Student: The target is a hydrogenase expression/formation protein from Rhodocyclales, possibly just one domain of it: MTSPDALENALQRLAQRDGFQRLEASDLPAFAAAPGTAVLLLTDDPVRCPEAWDMVVVLPEALKAVPGLRPAVAAPEASRAIAAGFGITRYPALLVLRGEGAAPGHDYVGALEGMRDWQVLVQSLATLAAAPAGRRPGIGIPVLGAGPSSCH

The starting design is a minibinder of 94 residues: GSPLRTVEKDALVDGREYELILEERDDDRRAFLRDVRTGKTYEINRDKPPYREDGKRYLELIDVDTGTTTIDERFSPVIAEFLQDFLSGRIRLQ

Here is the predicted structure of the unmutated complex.
Amino acid sequence: MTSPDALENALQRLAQRDGFQRLEASDLPAFAAAPGTAVLLLTDDPVRCPEAWDMVVVLPEALKAVPGLRPAVAAPEASRAIAAGFGITRYPALLVLRGEGAAPGHDYVGALEGMRDWQVLVQSLATLAAAPAGRRPGIGIPVLGAGPSSCH
Amino acid sequence: GSPLRTVEKDALVDGREYELILEERDDDRRAFLRDVRTGKTYEINRDKPPYREDGKRYLELIDVDTGTTTIDERFSPVIAEFLQDFLSGRIRLQ
């Protein structure tokens, strides 16, 4: 069904066509510290988690409605490494950071775990774009979360 | 007469890979699915709202070669809502 290269091709097109930066986990500190507010899409294997692919389709359009966010995306392996540091356990996830001038670990604005309906996605991004940054959440015990759609 | 704007997206619909092709010229908006494996292209019927059943969304598709309609593709809610907003004009291609 899904080819081995299909997700990689889709992520490459996000970078080429929609201005997303591709991140490895080691890139995150510099990305978060740059000026402005960042939004990072955390992905999962689309065979396991077809809903993560829906976010690849809609996020560029949602970002046209919420200007000024710096977009990035991580492939599944990098996404898992990054998610661990924020207690994120459900995919797809959007991680919002604002680290310019902040102490290390105080760059966290918020996250959306799991898929959202379109209008909620846009509203949530607008809310997070305006929200203050604070301390990163602690690592908790993973639980099955609630959301319209989510994957592990 | 404005120029045609086109956006292509890589979409996964009911486990199959498609190119989702969005076209906009003034107030005329069209959406197409092109099956990546076969090249077969369908237009999403903009005059019919998504049919909902058991948490799934179904869209009426028009075979662009024959004009024959089908109701087959199961879309996630977020994709179906996005497409409905685009086709109705609540979302513009920019």
């Amino acid at each position: 069904m899904t080819s081995p290269d299909a997700l990689e091709n889709a992520l490459q097109r996000l970078a080429q066509r929609d201005g997303f930066q591709r991140l490895e986990a080691s890139d995150l500190p510099a990305f978060a510290a740059a000026p402005g507010t960042a939004v990072l899409l955390l992905t999962d294997d689309p065979v396991r988690c077809p809903e993560a692919w829906d976010m690849v389709v809609v996020l560029p359009e949602a970002l046209k409605a919420v200007p000024g966010l710096r977009p990035a995306v991580a492939a599944p392996e990098a996404s898992r490494a990054i998610a661990a540091g924020f207690g994120i356990t459900r995919y797809p996830a959007l991680l919002v950071l604002r680290g310019e001038g902040a102490a290390p670990g105080h760059d966290y604005v918020g996250a959306l775990e799991g898929m959202r309906d379109w209008q909620v996605l846009v509203q949530s991004l607008a809310t997070l774009a305006a929200a203050p940054a604070g301390r990163r959440p602690g690592i908790g015990i993973p639980v099955l979360g609630a959301g319209p759609s989510s994957c592990h | 007469g404005s120029p045609l704007r086109t956006v292509e997206k890589d979409a996964l619909v009911d486990g199959r890979e498609y190119e989702l092709i969005l076209e906009e010229r003034d107030d005329d908006r069209r959406a197409f699915l092109r099956d990546v494996r076969t090249g077969k292209t369908y237009e999403i019927n903009r005059d019919k709202p998504p049919y909902r059943e058991d948490g799934k969304r179904y869209l009426e598709l028009i075979d662009v070669d024959t004009g024959t309609t089908t109701i087959d593709e199961r879309f996630s809610p977020v994709i179906a809502e996005f497409l409905q907003d685009f086709l109705s004009g609540r979302i513009r291609l920019q």

Where do they meet?

Tutor: On a mostly helical site. The binder's first strand runs past target Arg13, Arg17, Trp53, Val57 and Glu61, while its first helix covers target Asp54, Val58, Met115 and Trp118. All structures and outcomes here come from computer prediction, and none from a laboratory measurement.

Student: What does V7R+K9H do to the starting design?

Tutor: Predicted affinity increases, making this the current lead. On the binder's first strand, Val7 only grazes target Glu61, whereas Arg7 forms salt bridges with target Asp18 and Glu61, despite the target's positive Lys64 nearby. Binder His9 keeps the lysine's contacts with target Val57 and replaces its salt bridge to Glu61 with a hydrogen bond. The new charge pairing plausibly helps, though the two substitutions can't be judged separately.

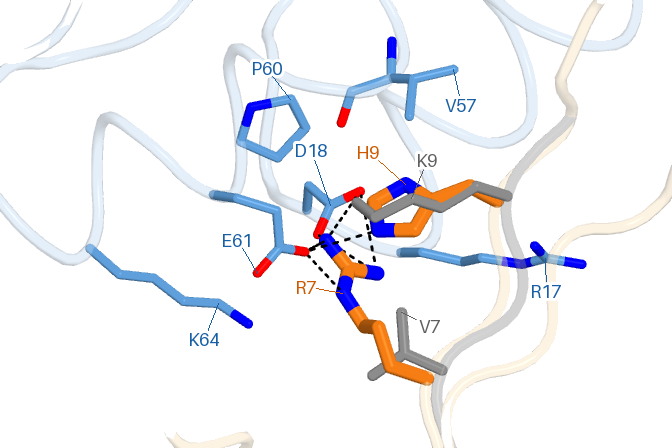
V7R+K9H near target Asp18, Val57, Glu61 and Lys64, with old side chains gray, new ones orange and target residues blue. Only one of the repeated predictions is pictured each time, with dashes for its possible hydrogen bonds; the text counts only contacts that most of the models share.

Student: And adding R46K+I71E?

Tutor: The result is a better predicted binder, and both substitutions carry forward. These binder loop positions make no lasting contact with the target before or after, so the contacts don't explain the gain.

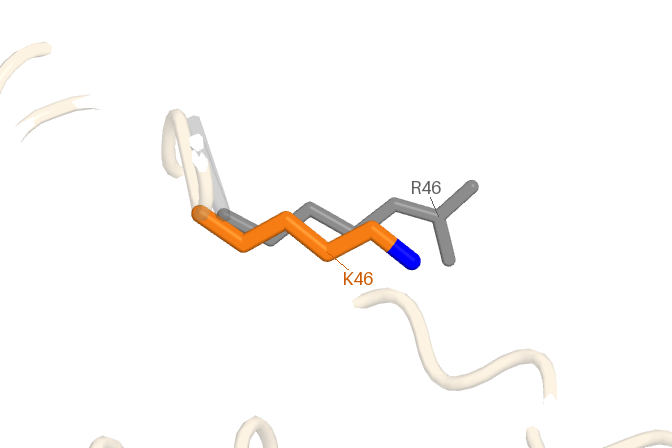
R46K, with no target residue near enough to show.

Student: What about D10L+R16Q?

Tutor: Predicted affinity is lower, so the current lead stays. Binder Asp10, on the first strand, has a salt bridge to target Arg13 and a backbone hydrogen bond to target Trp53. Leu10 trades these for contact with target Asn9 and Ala10, while Gln16 on the second strand newly touches target Met1. Losing the charge pair may outweigh that packing.

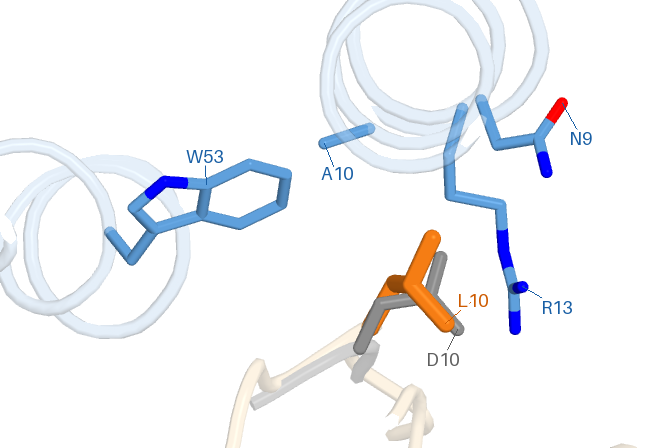
D10L beside target Asn9, Ala10, Arg13 and Trp53.

Student: How does S76D+E81F fare?

Tutor: It is predicted to bind far worse. In the current lead, loop residue Ser76 hydrogen-bonds to target Asp54, and helix residue Glu81 to the backbone of target Trp118. The variant can't be placed reliably, so repulsion between its Asp76 and target Asp54 is only a guess.

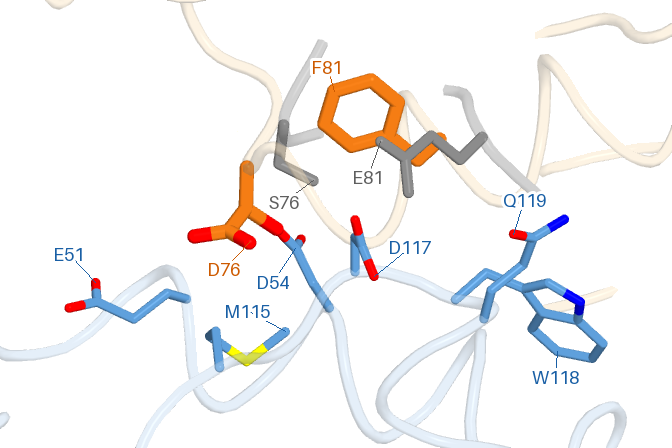
S76D+E81F with target Asp54, Asp117 and Trp118.

Student: What happens with L12W+F82K?

Tutor: Predicted affinity decreases sharply, and no dependable complex emerges. Binder Leu12, on the first strand, rests against target Trp53, and Phe82, on the helix, against target Glu61 and Trp118. Tryptophan might crowd the first spot, while lysine removes an aromatic surface from the second.

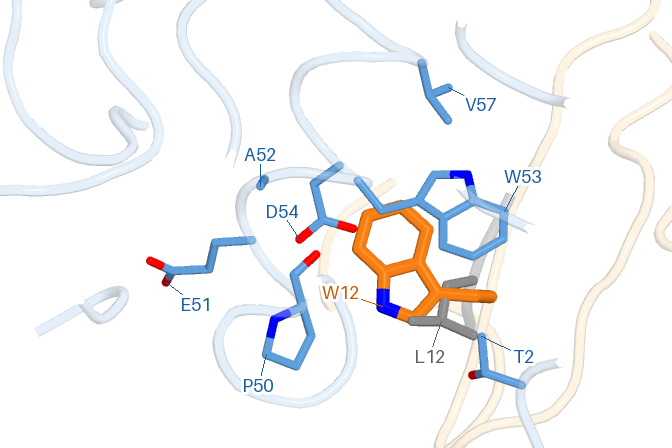
L12W, overlaid on the earlier design's pose, near target Thr2, Trp53 and Val57.

Student: And L12F+E17D?

Tutor: That is a poorer predicted binder. Binder Phe12 retains the contact with target Trp53 and adds Met1 and Thr2. On the second strand, binder Glu17 touches target Thr2 and Trp53 and hydrogen-bonds to the Ser3 backbone, but Asp17 hardly reaches the target. The shorter side chain may cost more than the ring adds.

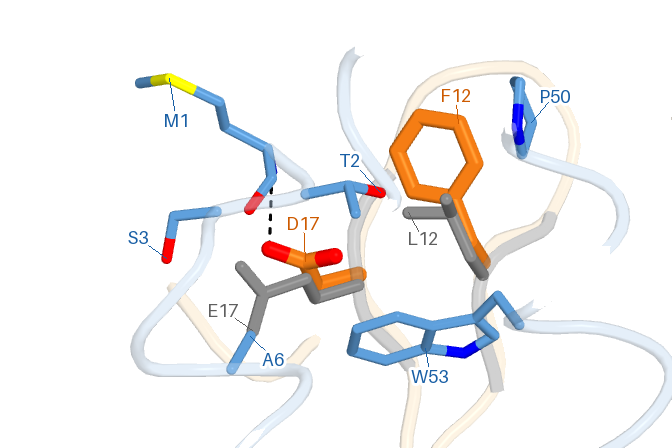
L12F+E17D among target Met1, Thr2, Ser3 and Trp53.

Student: What does the round with R7N+V78K show?

Tutor: The pair is computed to be strongly unfavorable, with no trustworthy pose. Asparagine lacks the charge behind binder Arg7's salt bridges. Binder Val78, on the helix, nestles among target Asp54, Val58, Met115 and Trp118, where a long, charged lysine may not fit.

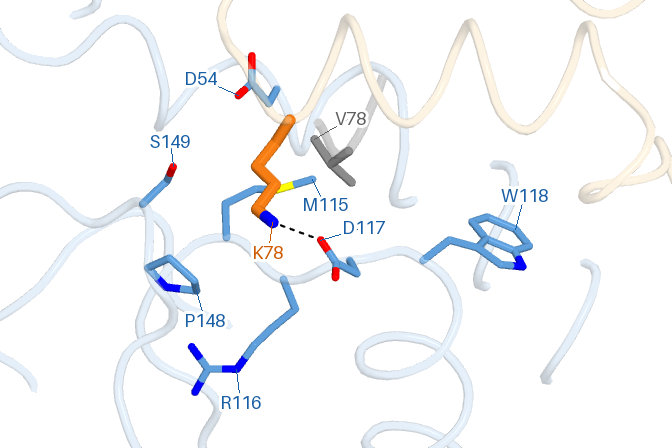
V78K near target Asp54, Met115 and Trp118.

Student: How about D10Y+V78R?

Tutor: Predicted affinity is far lower, and the binder shifts position. Its Tyr10 lies along target Ala6, Asn9, Ala10 and Arg13, without the aspartate's salt bridge. Its Arg78 pairs with target Asp117 but gives up the valine's contacts with Asp54, Val58 and Trp118. The new contacts apparently can't replace the old arrangement.

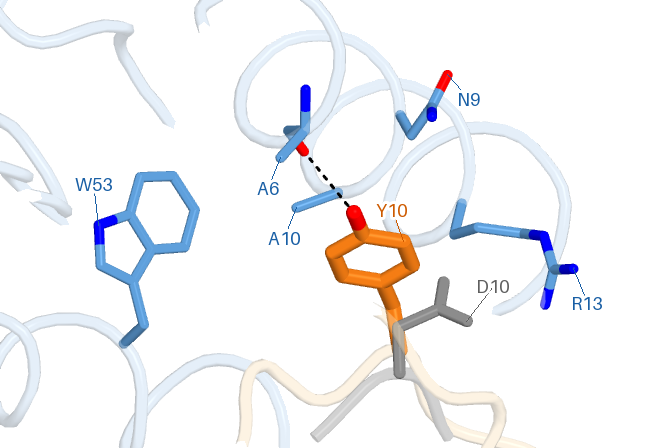
D10Y alongside target Ala6, Asn9, Ala10 and Arg13.

Student: What comes of E17Y+S76H?

Tutor: A much poorer predicted binder. Binder Tyr17 touches target Ala6 and Trp53 but loses the glutamate's bond to the Ser3 backbone. Binder His76 leans on target Asp54 and hydrogen-bonds to target Ser149 instead. The original hydrogen bonds may matter more than the additions, which include a salt bridge from binder Glu19 to target Arg13.

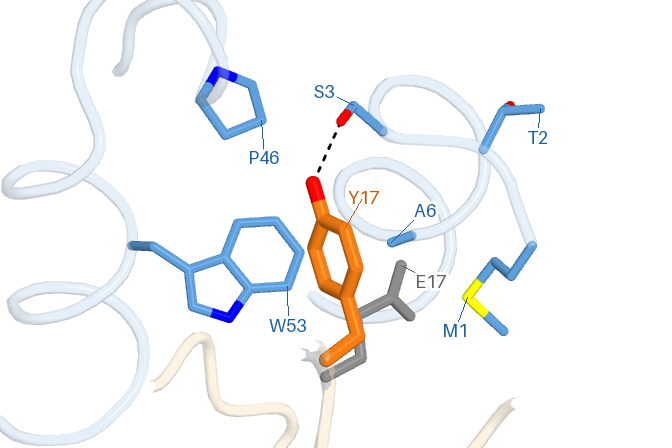
E17Y near target Ser3, Ala6 and Trp53.

Student: And D10E+E81S?

Tutor: Predicted affinity decreases greatly. Binder Glu10 still pairs with target Arg13 but loses the backbone hydrogen bond to Trp53, while binder Ser81 keeps the bond to target Trp118. Binder Arg7 and Glu17 also lose their links to target Asp18 and Ser3, respectively. Perhaps the longer acid nudges the strand out of place, though these modest changes hardly explain so large a drop.

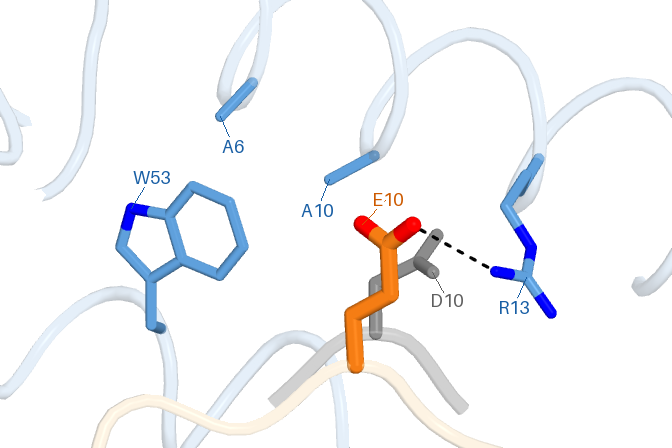
D10E with target Ala10, Arg13 and Trp53.

Student: What is the effect of R7V+E81M?

Tutor: It is predicted to bind much worse. Binder Val7 forfeits the salt bridges to target Asp18 and Glu61. Binder Met81 removes a like charge beside target Asp117, but also loses the bond to Trp118 and finds no steady partner. The lost polar contacts probably outweigh any relief from repulsion.

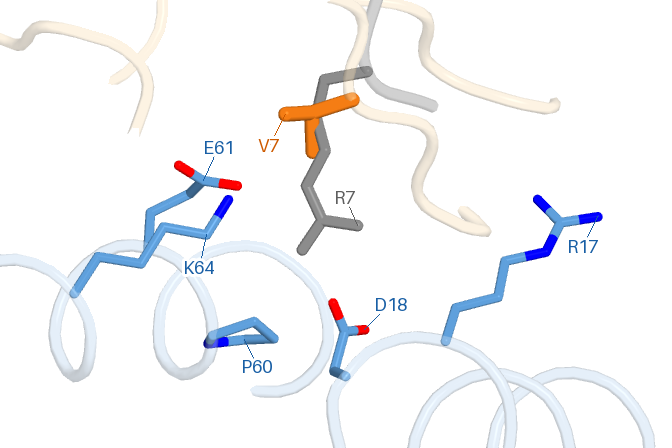
R7V near target Asp18, Glu61 and Lys64.

Student: How does R7H+I79Y compare?

Tutor: Its predicted affinity is much lower. Binder His7 hydrogen-bonds to target Glu61 and Lys64 in place of the arginine's salt bridges. On the helix, Tyr79 touches target Asp54 and Val57, as isoleucine does. Hydrogen bonds to target Ser3, Trp53 and Val57 disappear elsewhere, so the larger ring may disturb the fit, or the missing charge may matter.

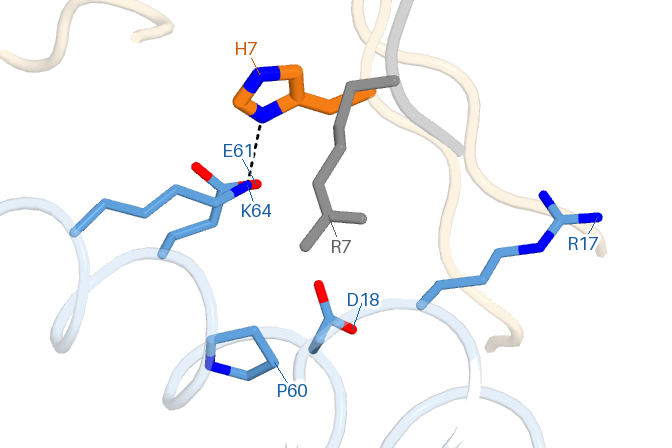
R7H beside target Asp18, Glu61 and Lys64.

Student: What about Y51R+V78S?

Tutor: Predicted affinity is higher, and this becomes the current lead. Binder Ser78 gives up the valine's packing with target Val58 and Trp118, keeps Met115 and gains a hydrogen bond to Asp54. A small polar group may suit a space that lysine and arginine don't. Position 51, on the binder's fifth strand, has no steady target contact either way, but could still contribute.

Elsewhere, binder Arg7 leaves target Asp18 to lie against Glu61 and Lys64. Binder His9 gains contact with target Pro60, and the hydrogen bonds to the backbones of target Val57 and Trp118 are lost.

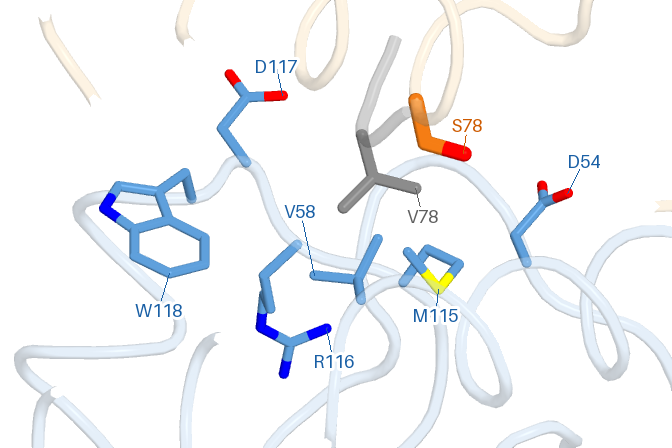
V78S among target Asp54, Val58, Met115 and Trp118.

Student: What does H9V+I91L do to that design?

Tutor: It makes a far poorer predicted binder. Binder His9 touches target Val57, Pro60 and Glu61, hydrogen-bonding to the last, whereas Val9 keeps only Val57. Binder loop residue 91 meets target Trp118 as either isoleucine or leucine. That suggests the histidine is the greater loss, without isolating it.

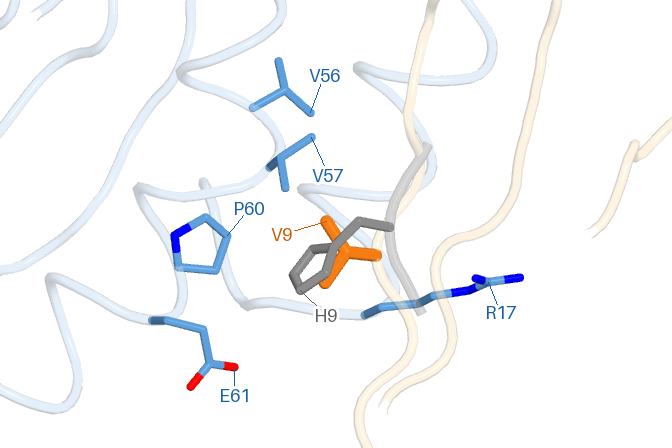
H9V near target Val57, Pro60 and Glu61.

Student: And L12T+I91L?

Tutor: Predicted affinity decreases steeply. Binder Thr12 hydrogen-bonds to target Thr2 but abandons the leucine's contact with Trp53, while binder Leu91 again touches target Trp118. Lost hydrophobic packing is a plausible cause, although I91L appears in both this round and the previous one and can't be cleared.

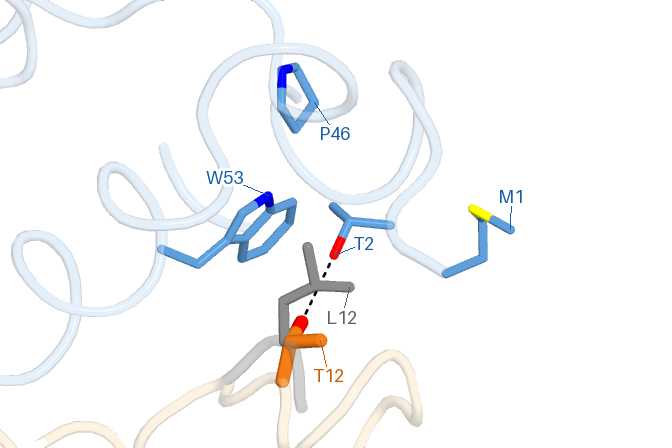
L12T with target Thr2, Pro46 and Trp53.

Student: What happens with R7V+L12T?

Tutor: This is computed to be highly unfavorable, and its placement is too uncertain to read contacts from. It removes both the arginine that pairs with target Glu61 and the leucine against target Trp53, possibly loosening the binder's first strand at two points.

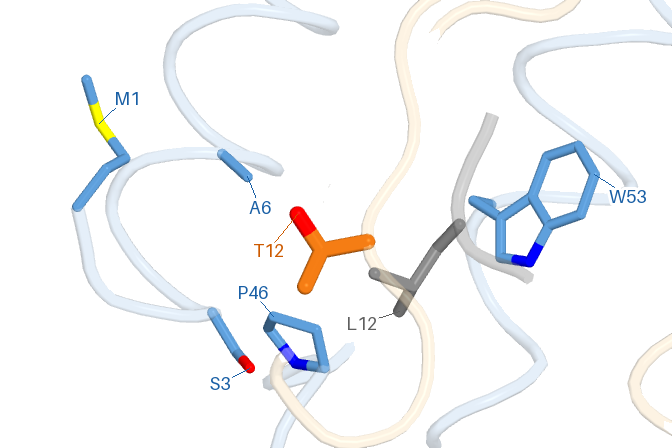
L12T near target Ser3, Ala6 and Trp53.

Student: How does E8L+E17K turn out?

Tutor: It is predicted to bind far worse, with no reliable pose. In the current lead, Glu8 on the first strand holds target Arg17 through a salt bridge and a backbone hydrogen bond, and binder Glu17 bonds to the target's Ser3 backbone. Removing two acids and adding a lysine may be a poor match for a surface bearing Arg13 and Arg17.

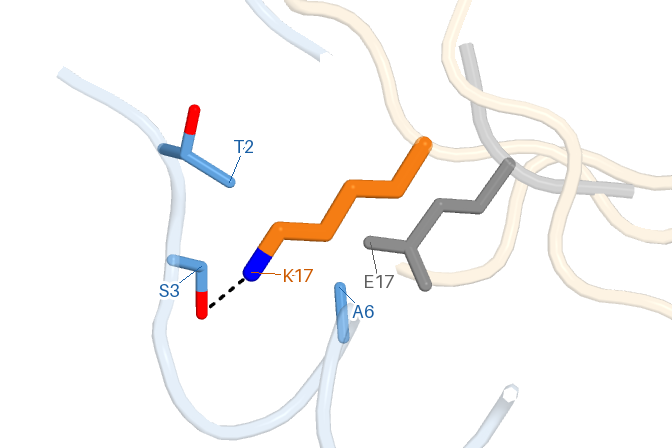
E17K beside target Thr2, Ser3 and Ala6.

Student: And R7Y+E19Q?

Tutor: Predicted affinity is far lower, and the binding geometry is unresolved. Tyrosine can't reproduce binder Arg7's salt bridge to target Glu61. Binder Glu19, on the second strand, only brushes target Arg17, so position 7 seems the likelier cause.

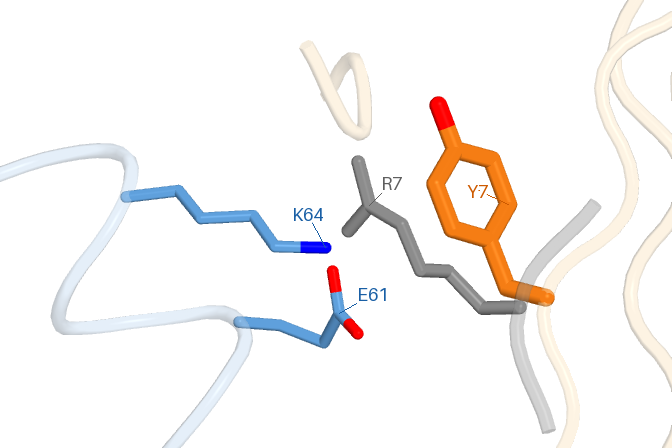
R7Y with target Glu61 and Lys64.

Student: Which design comes out best overall?

Tutor: The one carrying V7R+K9H+R46K+Y51R+I71E+V78S, which has a confidently modelled interface and is predicted to bind far better than the start: GSPLRTREHDALVDGREYELILEERDDDRRAFLRDVRTGKTYEINKDKPPRREDGKRYLELIDVDTGTTTEDERFSPSIAEFLQDFLSGRIRLQ

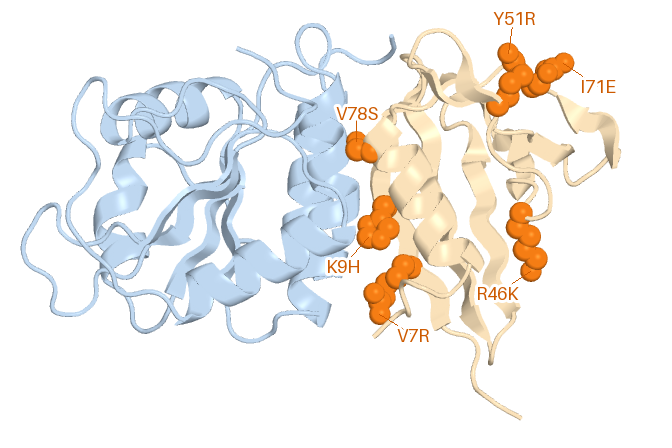
The whole final complex, with the target pale blue, the binder pale orange and side chains that differ from the start as orange spheres.

Student: So what does this target want from a binder?

Tutor: Since the substitutions come in pairs, each preference is an inference. Along the binder's first strand, the predictions favor complementary polar groups: Arg7 and His9 toward target Glu61, and Glu8 and the short acid Asp10 toward target Arg17 and Arg13. They also favor a medium-sized hydrophobic Leu12 against target Trp53, and Glu17, long enough to reach the target's Ser3 backbone.

Around the binder's helix, they favor small hydrogen-bonding residues, Ser76 and Ser78, at target Asp54. Beside these sit hydrophobic Ile79 on target Val57, and Phe82 and Ile91 on target Trp118. Binder Glu81 is worth keeping despite nearby target Asp117. The predictions disfavor long positive side chains at binder position 78, acid or bulk at 76, and trading the strand's salt bridges for extra packing.